# Designing a nanobody against a Brachyspira CopG domain protein

The target is the CopG domain protein DNA-binding domain protein from Brachyspira.

Target sequence: MVLELPSTLKKNIENIAKEKNISESKLIENAIIEYLEDYYDYKIILEAEERLKKGEELYSIDEVKKDLNIK

Starting nanobody, numbered sequentially along the chain: QVQLQESGGGLVQAGSSLRLACAATGSDFPPRLMGWYRQAPGKQRGMVAIISYKGNSIYADSVKGRFTISRDNAKNTVYLQMNSLKPEDTATYYCHAVGYSLLGGGFVYFEYWGQGTQVTVSS

Computed backbone of the complex, before any changes:
């Protein structure tokens, strides 16, 4: 995958990476991982809400694994 | 190895309050979801409340308005404030933690249960 970013965003990434004393690549990686972690947290909560609507109070993580295609 | 340490259970009279706490230790990264389940003798274990890392929470209908789940991410600790307790709330309460990691090139998933703390509500 090739990632193209607007020039103003690239400059912000450069400045923040220098401030944190890390590479630009590491900064981008950390931001994406944080987004994905919050995304999966939210999907799990939505699944739990759906089970409650069906009258199911027992939460099972196996359905989340299937939805996220985790082997 | 991750361990869940539960505290705060006990014997109280109906209408009383209790606060449960559960601390997660021994993890390389914090649990994402934490929550509480309960099981009375002869019953299935049922969800009480779940809270995400960012604080989004859901509750079983039987406890809405009476119980509040919260967490302290700096301590990897989840709390359950139980108000207006009823005899029907009598159960063993289990802490539950779910974590996953996207670091290291794979999707790693783990799940842990506490040993349980007894809550008994007398009339």
């Amino acid at each position: 995958m090739v990632l193209e970013l607007p020039s103003t965003l690239k400059k912000n990434i450069e400045n923040i990476a220098k401030e944190k004393n890390i590479s630009e690549s590491k900064l981008i990686e950390n931001a994406i991982i944080e987004y994905l972690e919050d995304y999966y947290d939210y999907k799990i909560i939505l699944e739990a809400e759906e089970r409650l609507k069906k009258g199911e109070e027992l939460y099972s993580i196996d359905e989340v694994k299937k939805d996220l295609n985790i082997k | 190895q991750v361990q869940l340490q539960e505290s705060g259970g006990g014997l109280v009279q109906a209408g009383s309050s209790l606060r449960l706490a559960c601390a997660a230790t021994g993890s390389d990264f914090p649990p994402r979801l934490m929550g509480w389940y309960r099981q009375a003798p002869g019953k299935q274990r049922g969800m009480v409340a779940i809270i995400s890392y960012k604080g989004n929470s859901i509750y079983a209908d039987s406890v809405k308005g009476r119980f509040t789940i919260s967490r302290d991410n700096a301590k990897n600790t989840v709390y359950l404030q139980m108000n207006s307790l009823k005899p029907e709330d009598t159960a063993t309460y289990y802490c539950h933690a779910v974590g996953y990691s996207l670091l290291g090139g794979g999707f790693v998933y783990f799940e842990y249960w506490g040993q349980g703390t007894q809550v008994t509500v007398s009339s």

All structures and binding changes here are computational predictions, not laboratory observations.

## Arg32Asn and Ile58Asp

Against the starting design, our incumbent, Arg32Asn with Ile58Asp is predicted to lose heavily on binding. In CDR1, Arg32 forms salt bridges with target Glu37, Asp38 and Asp41. In CDR2, Ile58 rests against target Ala48 and Glu49. The mutant cannot be placed reliably, but either change could hurt: asparagine gives up the positive charge, and aspartate brings a negative one toward a glutamate.

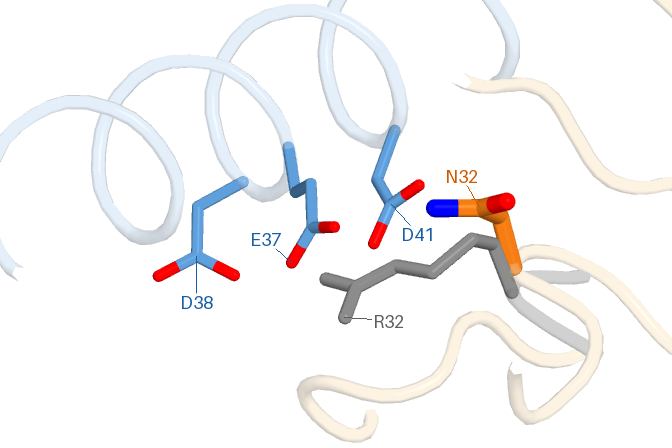
Arg32Asn laid onto the earlier pose near target Glu37, Asp38 and Asp41, with the old side chain gray, the new one orange and target residues blue. In every panel, a dashed line is a polar contact in that particular model; the text follows the consensus of the predictions, so the two can differ.

## Tyr100His

For Tyr100His, the computed verdict is neutral, so the incumbent stays. Tyr100, in CDR3, lies against target Glu37 and Tyr40 and hydrogen-bonds to Asp41 and to the backbone of Glu37 and Asp41. Histidine keeps the Glu37 contact and a hydrogen bond to Asp41. That may be enough, although neighboring binder contacts also rearrange.

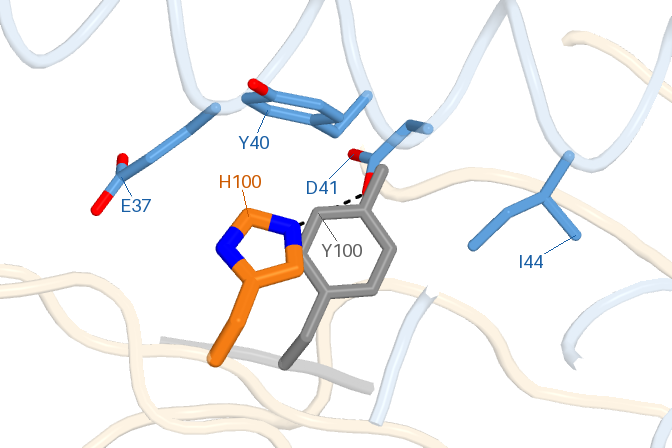
Tyr100His with target Glu37, Tyr40, Asp41 and Ile44.

## Tyr100Phe

The Tyr100Phe mutant behaves in the model as a compromised binder. Phenylalanine keeps the ring but lacks the hydroxyl, and the mutant's pose is uncertain. Unlike tyrosine or histidine, it cannot donate a side-chain hydrogen bond. A bulky, wholly nonpolar ring may therefore be a poor neighbor for target Glu37 and Asp41.

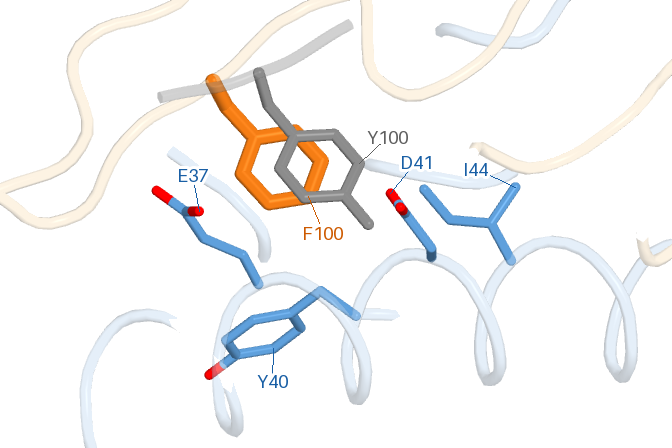
Tyr100Phe with target Glu37, Tyr40, Asp41 and Ile44.

## Lys54Gly and Phe107Val

Under Lys54Gly and Phe107Val, predicted binding is worse. Lys54, in CDR2, forms a salt bridge with target Asp38, while Phe107, in CDR3, touches target Tyr40 and Ile70. Glycine removes the charge and valine shortens the hydrophobic reach. No dependable pose emerges, and the two effects cannot be separated.

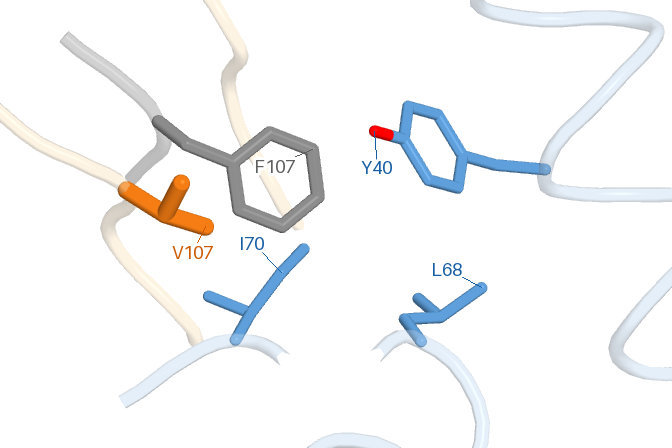
Phe107Val with target Tyr40, Leu68 and Ile70.

## Arg32Tyr and His96Tyr

Against the incumbent, Arg32Tyr with His96Tyr likely loses on binding by a wide margin. Tyrosine cannot reproduce the salt bridges of Arg32, and it enlarges CDR3 position 96, where histidine meets target Tyr59. The new contacts are unresolved. Both mutants lacking Arg32 fare badly, which suggests that its charge matters, though each carries a second replacement.

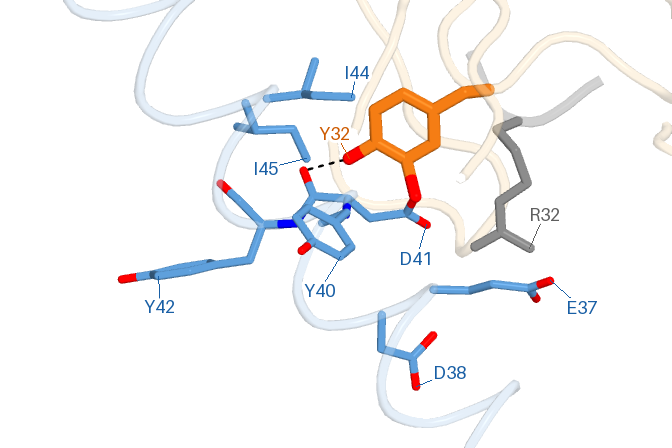
Arg32Tyr with target Glu37, Asp38, Tyr40, Asp41, Tyr42, Ile44 and Ile45.

## Lys54Asn and Glu111Tyr

The pair Lys54Asn and Glu111Tyr is predicted to destabilize binding. Asparagine is polar, but too short and uncharged to stand in for lysine at target Asp38. Glu111, in CDR3, has no consistent contact to lose. The lysine is thus the more obvious suspect, but without a trustworthy pose the tyrosine cannot be cleared.

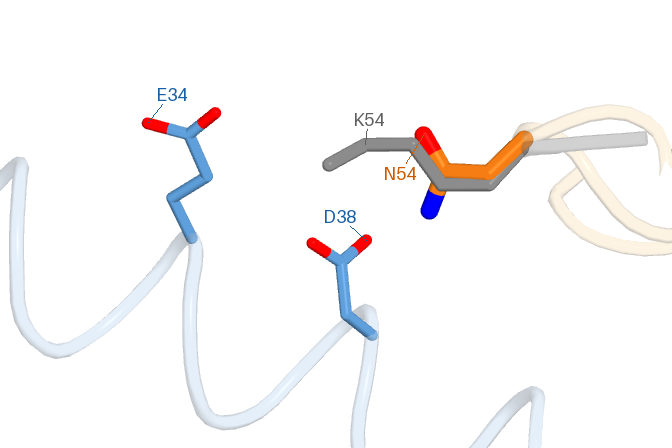
Lys54Asn laid onto the earlier pose, with target Glu34 and Asp38.

## Ile50Arg

Ile50Arg yields a poorer binder in the model. Ile50, in CDR2, sits against target Ile45 and Tyr59, a largely nonpolar surface. The mutant's placement is unclear, but burying a long, charged side chain there is probably costly. A target rich in acids need not welcome positive charge everywhere.

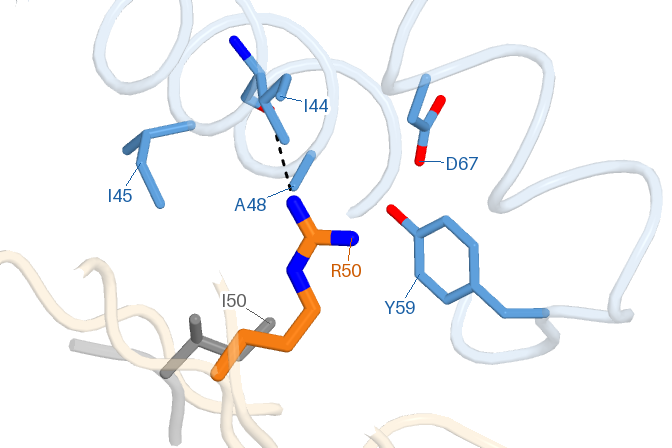
Ile50Arg with target Ile44, Ile45, Ala48, Tyr59 and Asp67.

## Lys54Ala

Under Lys54Ala, binding is expected to be worse. The pose is again uncertain, but this time the lysine is changed alone. Alanine can neither reach target Asp38 nor pair with its charge. The result agrees with the glycine and asparagine mutants and suggests that a long, basic side chain suits this position.

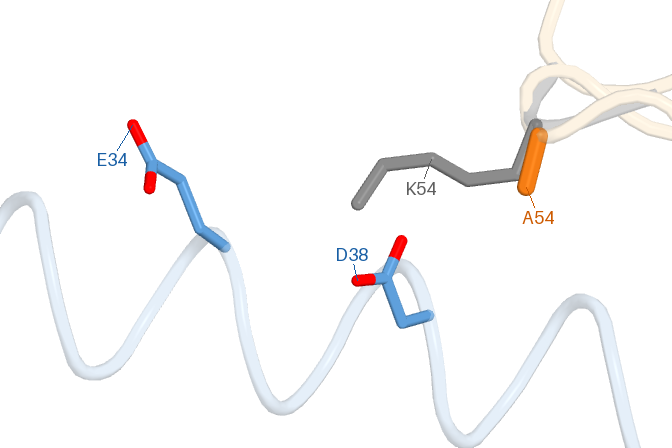
Lys54Ala with target Glu34 and Asp38.

## Tyr100Asn and Glu111Arg

Against the incumbent, Tyr100Asn with Glu111Arg likely loses badly on binding. Asparagine may be too short to make the tyrosine's hydrogen bonds around target Glu37 and Asp41, while arginine reverses the charge at a binder position with no stable contact. The model settles on no clear arrangement, so the cause remains open.

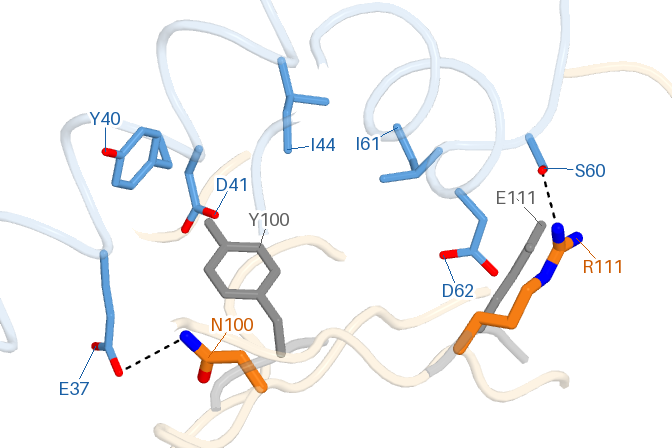
Tyr100Asn and Glu111Arg with target Glu37, Tyr40, Asp41, Ile44, Ser60, Ile61 and Asp62.

## Leu33Ile and Ile58Ala

For Leu33Ile with Ile58Ala, the computed verdict is stabilizing, and this mutant becomes the incumbent. In CDR1, Leu33 touches target Ile44 and Ile45, whereas isoleucine touches Asp41 and Ile44. Ala58 keeps the contact with target Glu49 but gives up Ala48.

Elsewhere, binder Met47 gains target Tyr59, binder Ile50 gains target Ala48, and binder Ser52 gains target Asp41. The reshaped side chains may let the nanobody settle more snugly against the helix, though neither replacement can take the credit alone.

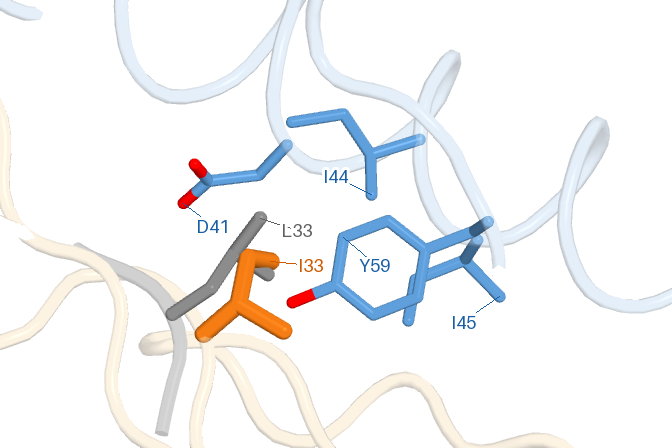
Leu33Ile with target Asp41, Ile44, Ile45 and Tyr59.

## Tyr53Arg and Phe107Arg

The mutant with Tyr53Arg and Phe107Arg is modelled as equivalent to the incumbent and is not kept. In CDR2, Tyr53 only grazes target Asp41, and arginine merely brushes Glu34 and Asp41. Phe107, which now lies against target Leu68 and Ile70, gives way to an arginine with no lasting contact. Both effects may be small, or they may cancel.

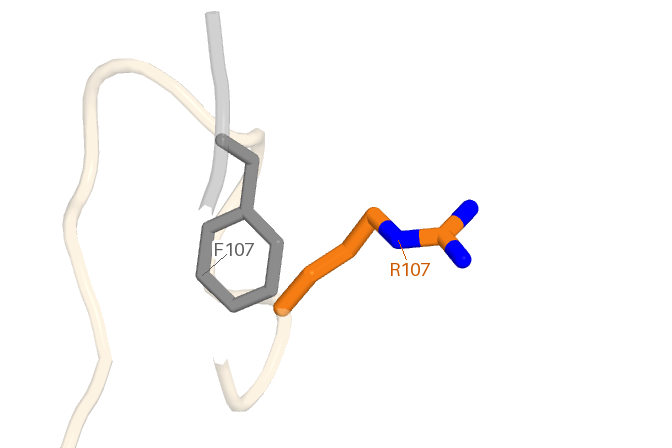
Phe107Arg with the old binder laid onto the new pose and no target residue close enough to draw.

## Ser101Arg and Tyr109Lys

Under Ser101Arg and Tyr109Lys, both in CDR3, predicted binding is worse. Position 101 only skims target Glu37 with either side chain. Tyr109 lies against target Ile61 and Lys65. Its replacement forms a salt bridge with target Asp62 but also brings positive charge close to Lys65.

Binder Tyr100 and Leu102 lose hydrogen bonds to target Glu37 as well. These losses and the repulsion may outweigh the new salt bridge and the packing gained elsewhere.

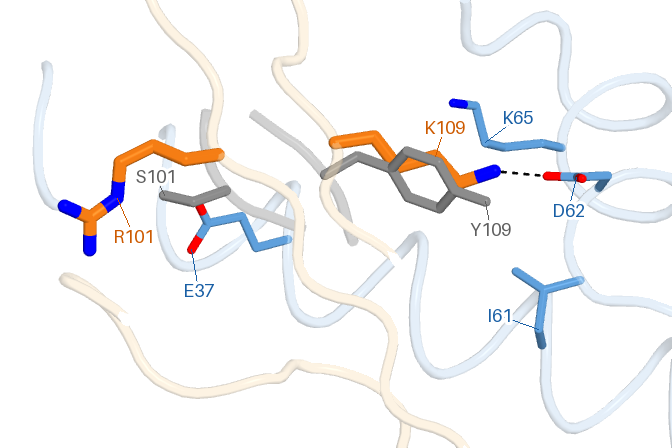
Tyr109Lys and Ser101Arg with target Glu37, Ile61, Asp62 and Lys65.

## Tyr53Arg and Tyr100Ala

Against the incumbent, Tyr53Arg with Tyr100Ala likely wins on binding, and both replacements are carried forward. Ala100 gives up all the tyrosine's contacts, and the pose shifts. Arg53 now forms salt bridges with target Glu37 and Asp38, while binder Arg32 loses its bridges to those two and hydrogen-bonds to the Glu37 backbone. Framework residues Tyr37 and Gln44 reach target Ser60 and Tyr59, respectively.

Arg53 makes no such bridges while Tyr100 is present, so removing the ring may permit a pose that uses the arginine. The two changes are best judged as a pair.

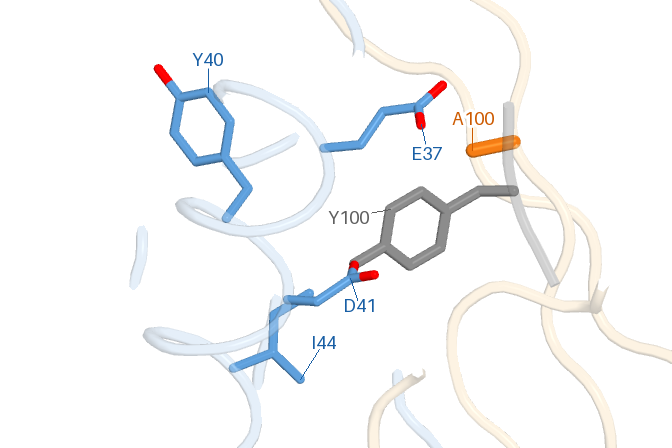
Tyr100Ala with target Glu37, Tyr40, Asp41 and Ile44.

## Ala58Val and Glu111Gly

The pair Ala58Val and Glu111Gly is predicted to be strongly destabilizing. In the incumbent's pose, Ala58 touches target Ala48 and Glu49, and valine keeps only Glu49. Glu111 now hydrogen-bonds to the backbone of target Ile61, despite lying near the like charge of Asp62. Glycine loses that bond.

Binder Arg53 also loses its bridge to target Asp38, although Arg32 regains bridges to Glu37 and Asp38. Extra bulk at 58 or the missing hydrogen bond could be responsible, but the contacts do not readily explain so large a drop.

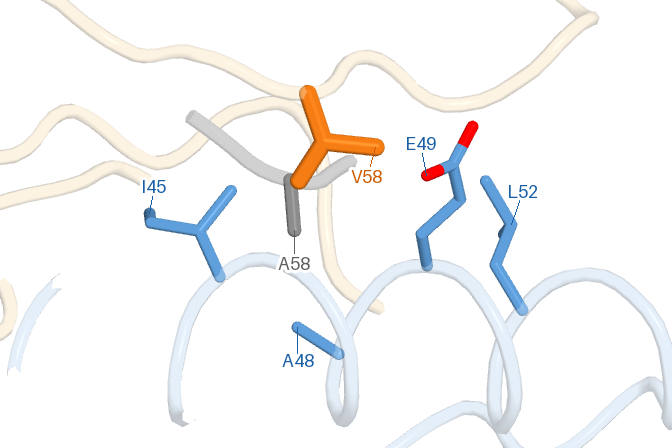
Ala58Val with target Ile45, Ala48, Glu49 and Leu52.

## Tyr109Glu

The Tyr109Glu mutant behaves in the model as an improved binder and becomes the incumbent. Tyrosine lies against target Ile44, Lys65 and Ile70, and glutamate trades that packing for a salt bridge with Lys65. Binder Ile33 and Ile50 gain target Ile61, while binder Tyr37 loses target Tyr59 and Ser60. Pairing with Lys65 plausibly drives the gain, which fits the poorer result of the mutant with lysine here.

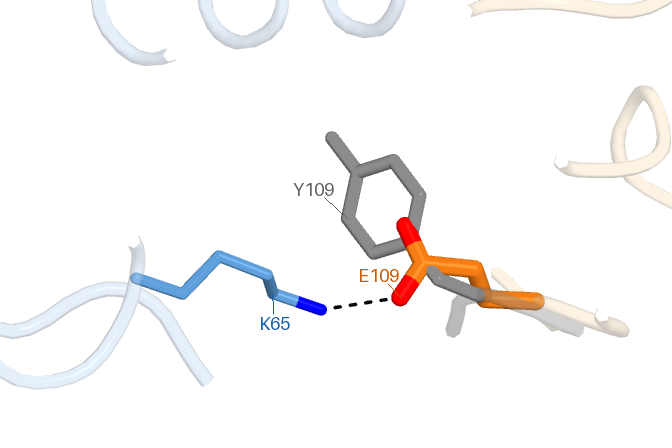
Tyr109Glu with target Lys65, the old binder laid onto the new pose.

## Arg53Tyr

Under Arg53Tyr, which restores the original residue, computed binding is worse, so arginine stays. The salt bridges to target Glu37 and Asp38 disappear, and tyrosine finds no regular partner. Binder Lys54 picks up a bridge to Asp38, evidently without making up the difference. This single replacement shows that Arg53 contributes in the present background.

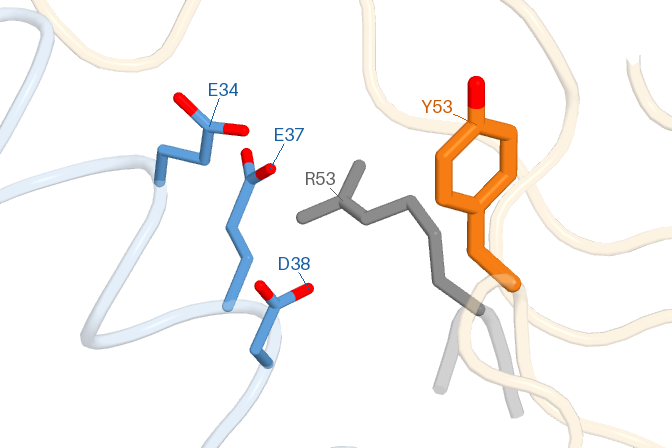
Arg53Tyr with target Glu34, Glu37 and Asp38.

## The final design and what the target wants

The best design carries Leu33Ile, Tyr53Arg, Ile58Ala, Tyr100Ala and Tyr109Glu. It is predicted to bind far better than the start, and its interface is modelled with confidence.

Final sequence: QVQLQESGGGLVQAGSSLRLACAATGSDFPPRIMGWYRQAPGKQRGMVAIISRKGNSAYADSVKGRFTISRDNAKNTVYLQMNSLKPEDTATYYCHAVGASLLGGGFVEFEYWGQGTQVTVSS

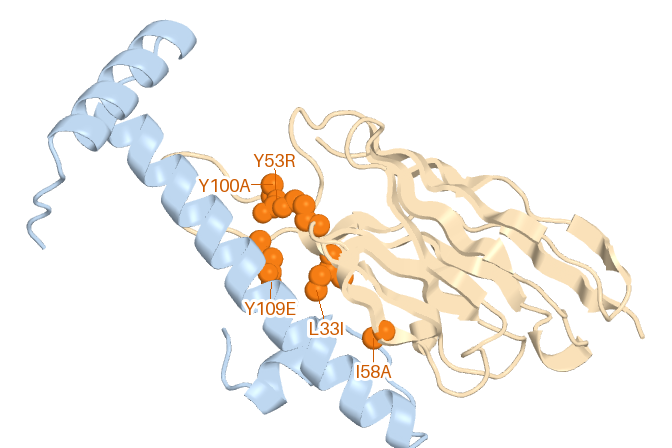
The whole final complex, with the target pale blue, the binder pale orange and side chains that differ from the start as orange spheres.

The predictions favor long, basic side chains facing the target's acidic helix patch. Binder Arg32 pairs with target Asp41, binder Arg53 pairs with Glu37 and Asp38, and binder Lys54 lies against Asp38. At target Lys65 the preference reverses, and binder position 109 does best with glutamate.

Between these charged sites, the predictions favor nonpolar packing. Binder Ile33 and Ile50 cover target Ile45 and Ile61, with Ile33 also reaching Ile44, and a small alanine at 58 fits against target Ala48 and Glu49. Binder Phe107 ends up against target Ile33, Leu36 and Glu37, while framework Gln44 and Met47 meet the target loop at Tyr59 and Leu58. Position 100 depends on the pose: tyrosine or histidine serves in the original one, and alanine works alongside Arg53.

The predictions argue against removing the basic side chains at 53 and 54, burying arginine at 50, or placing phenylalanine at 100. With less certainty, because these changes come only in pairs, they also discourage replacing Arg32 or Glu111, putting aspartate or valine at 58, and putting lysine at 109.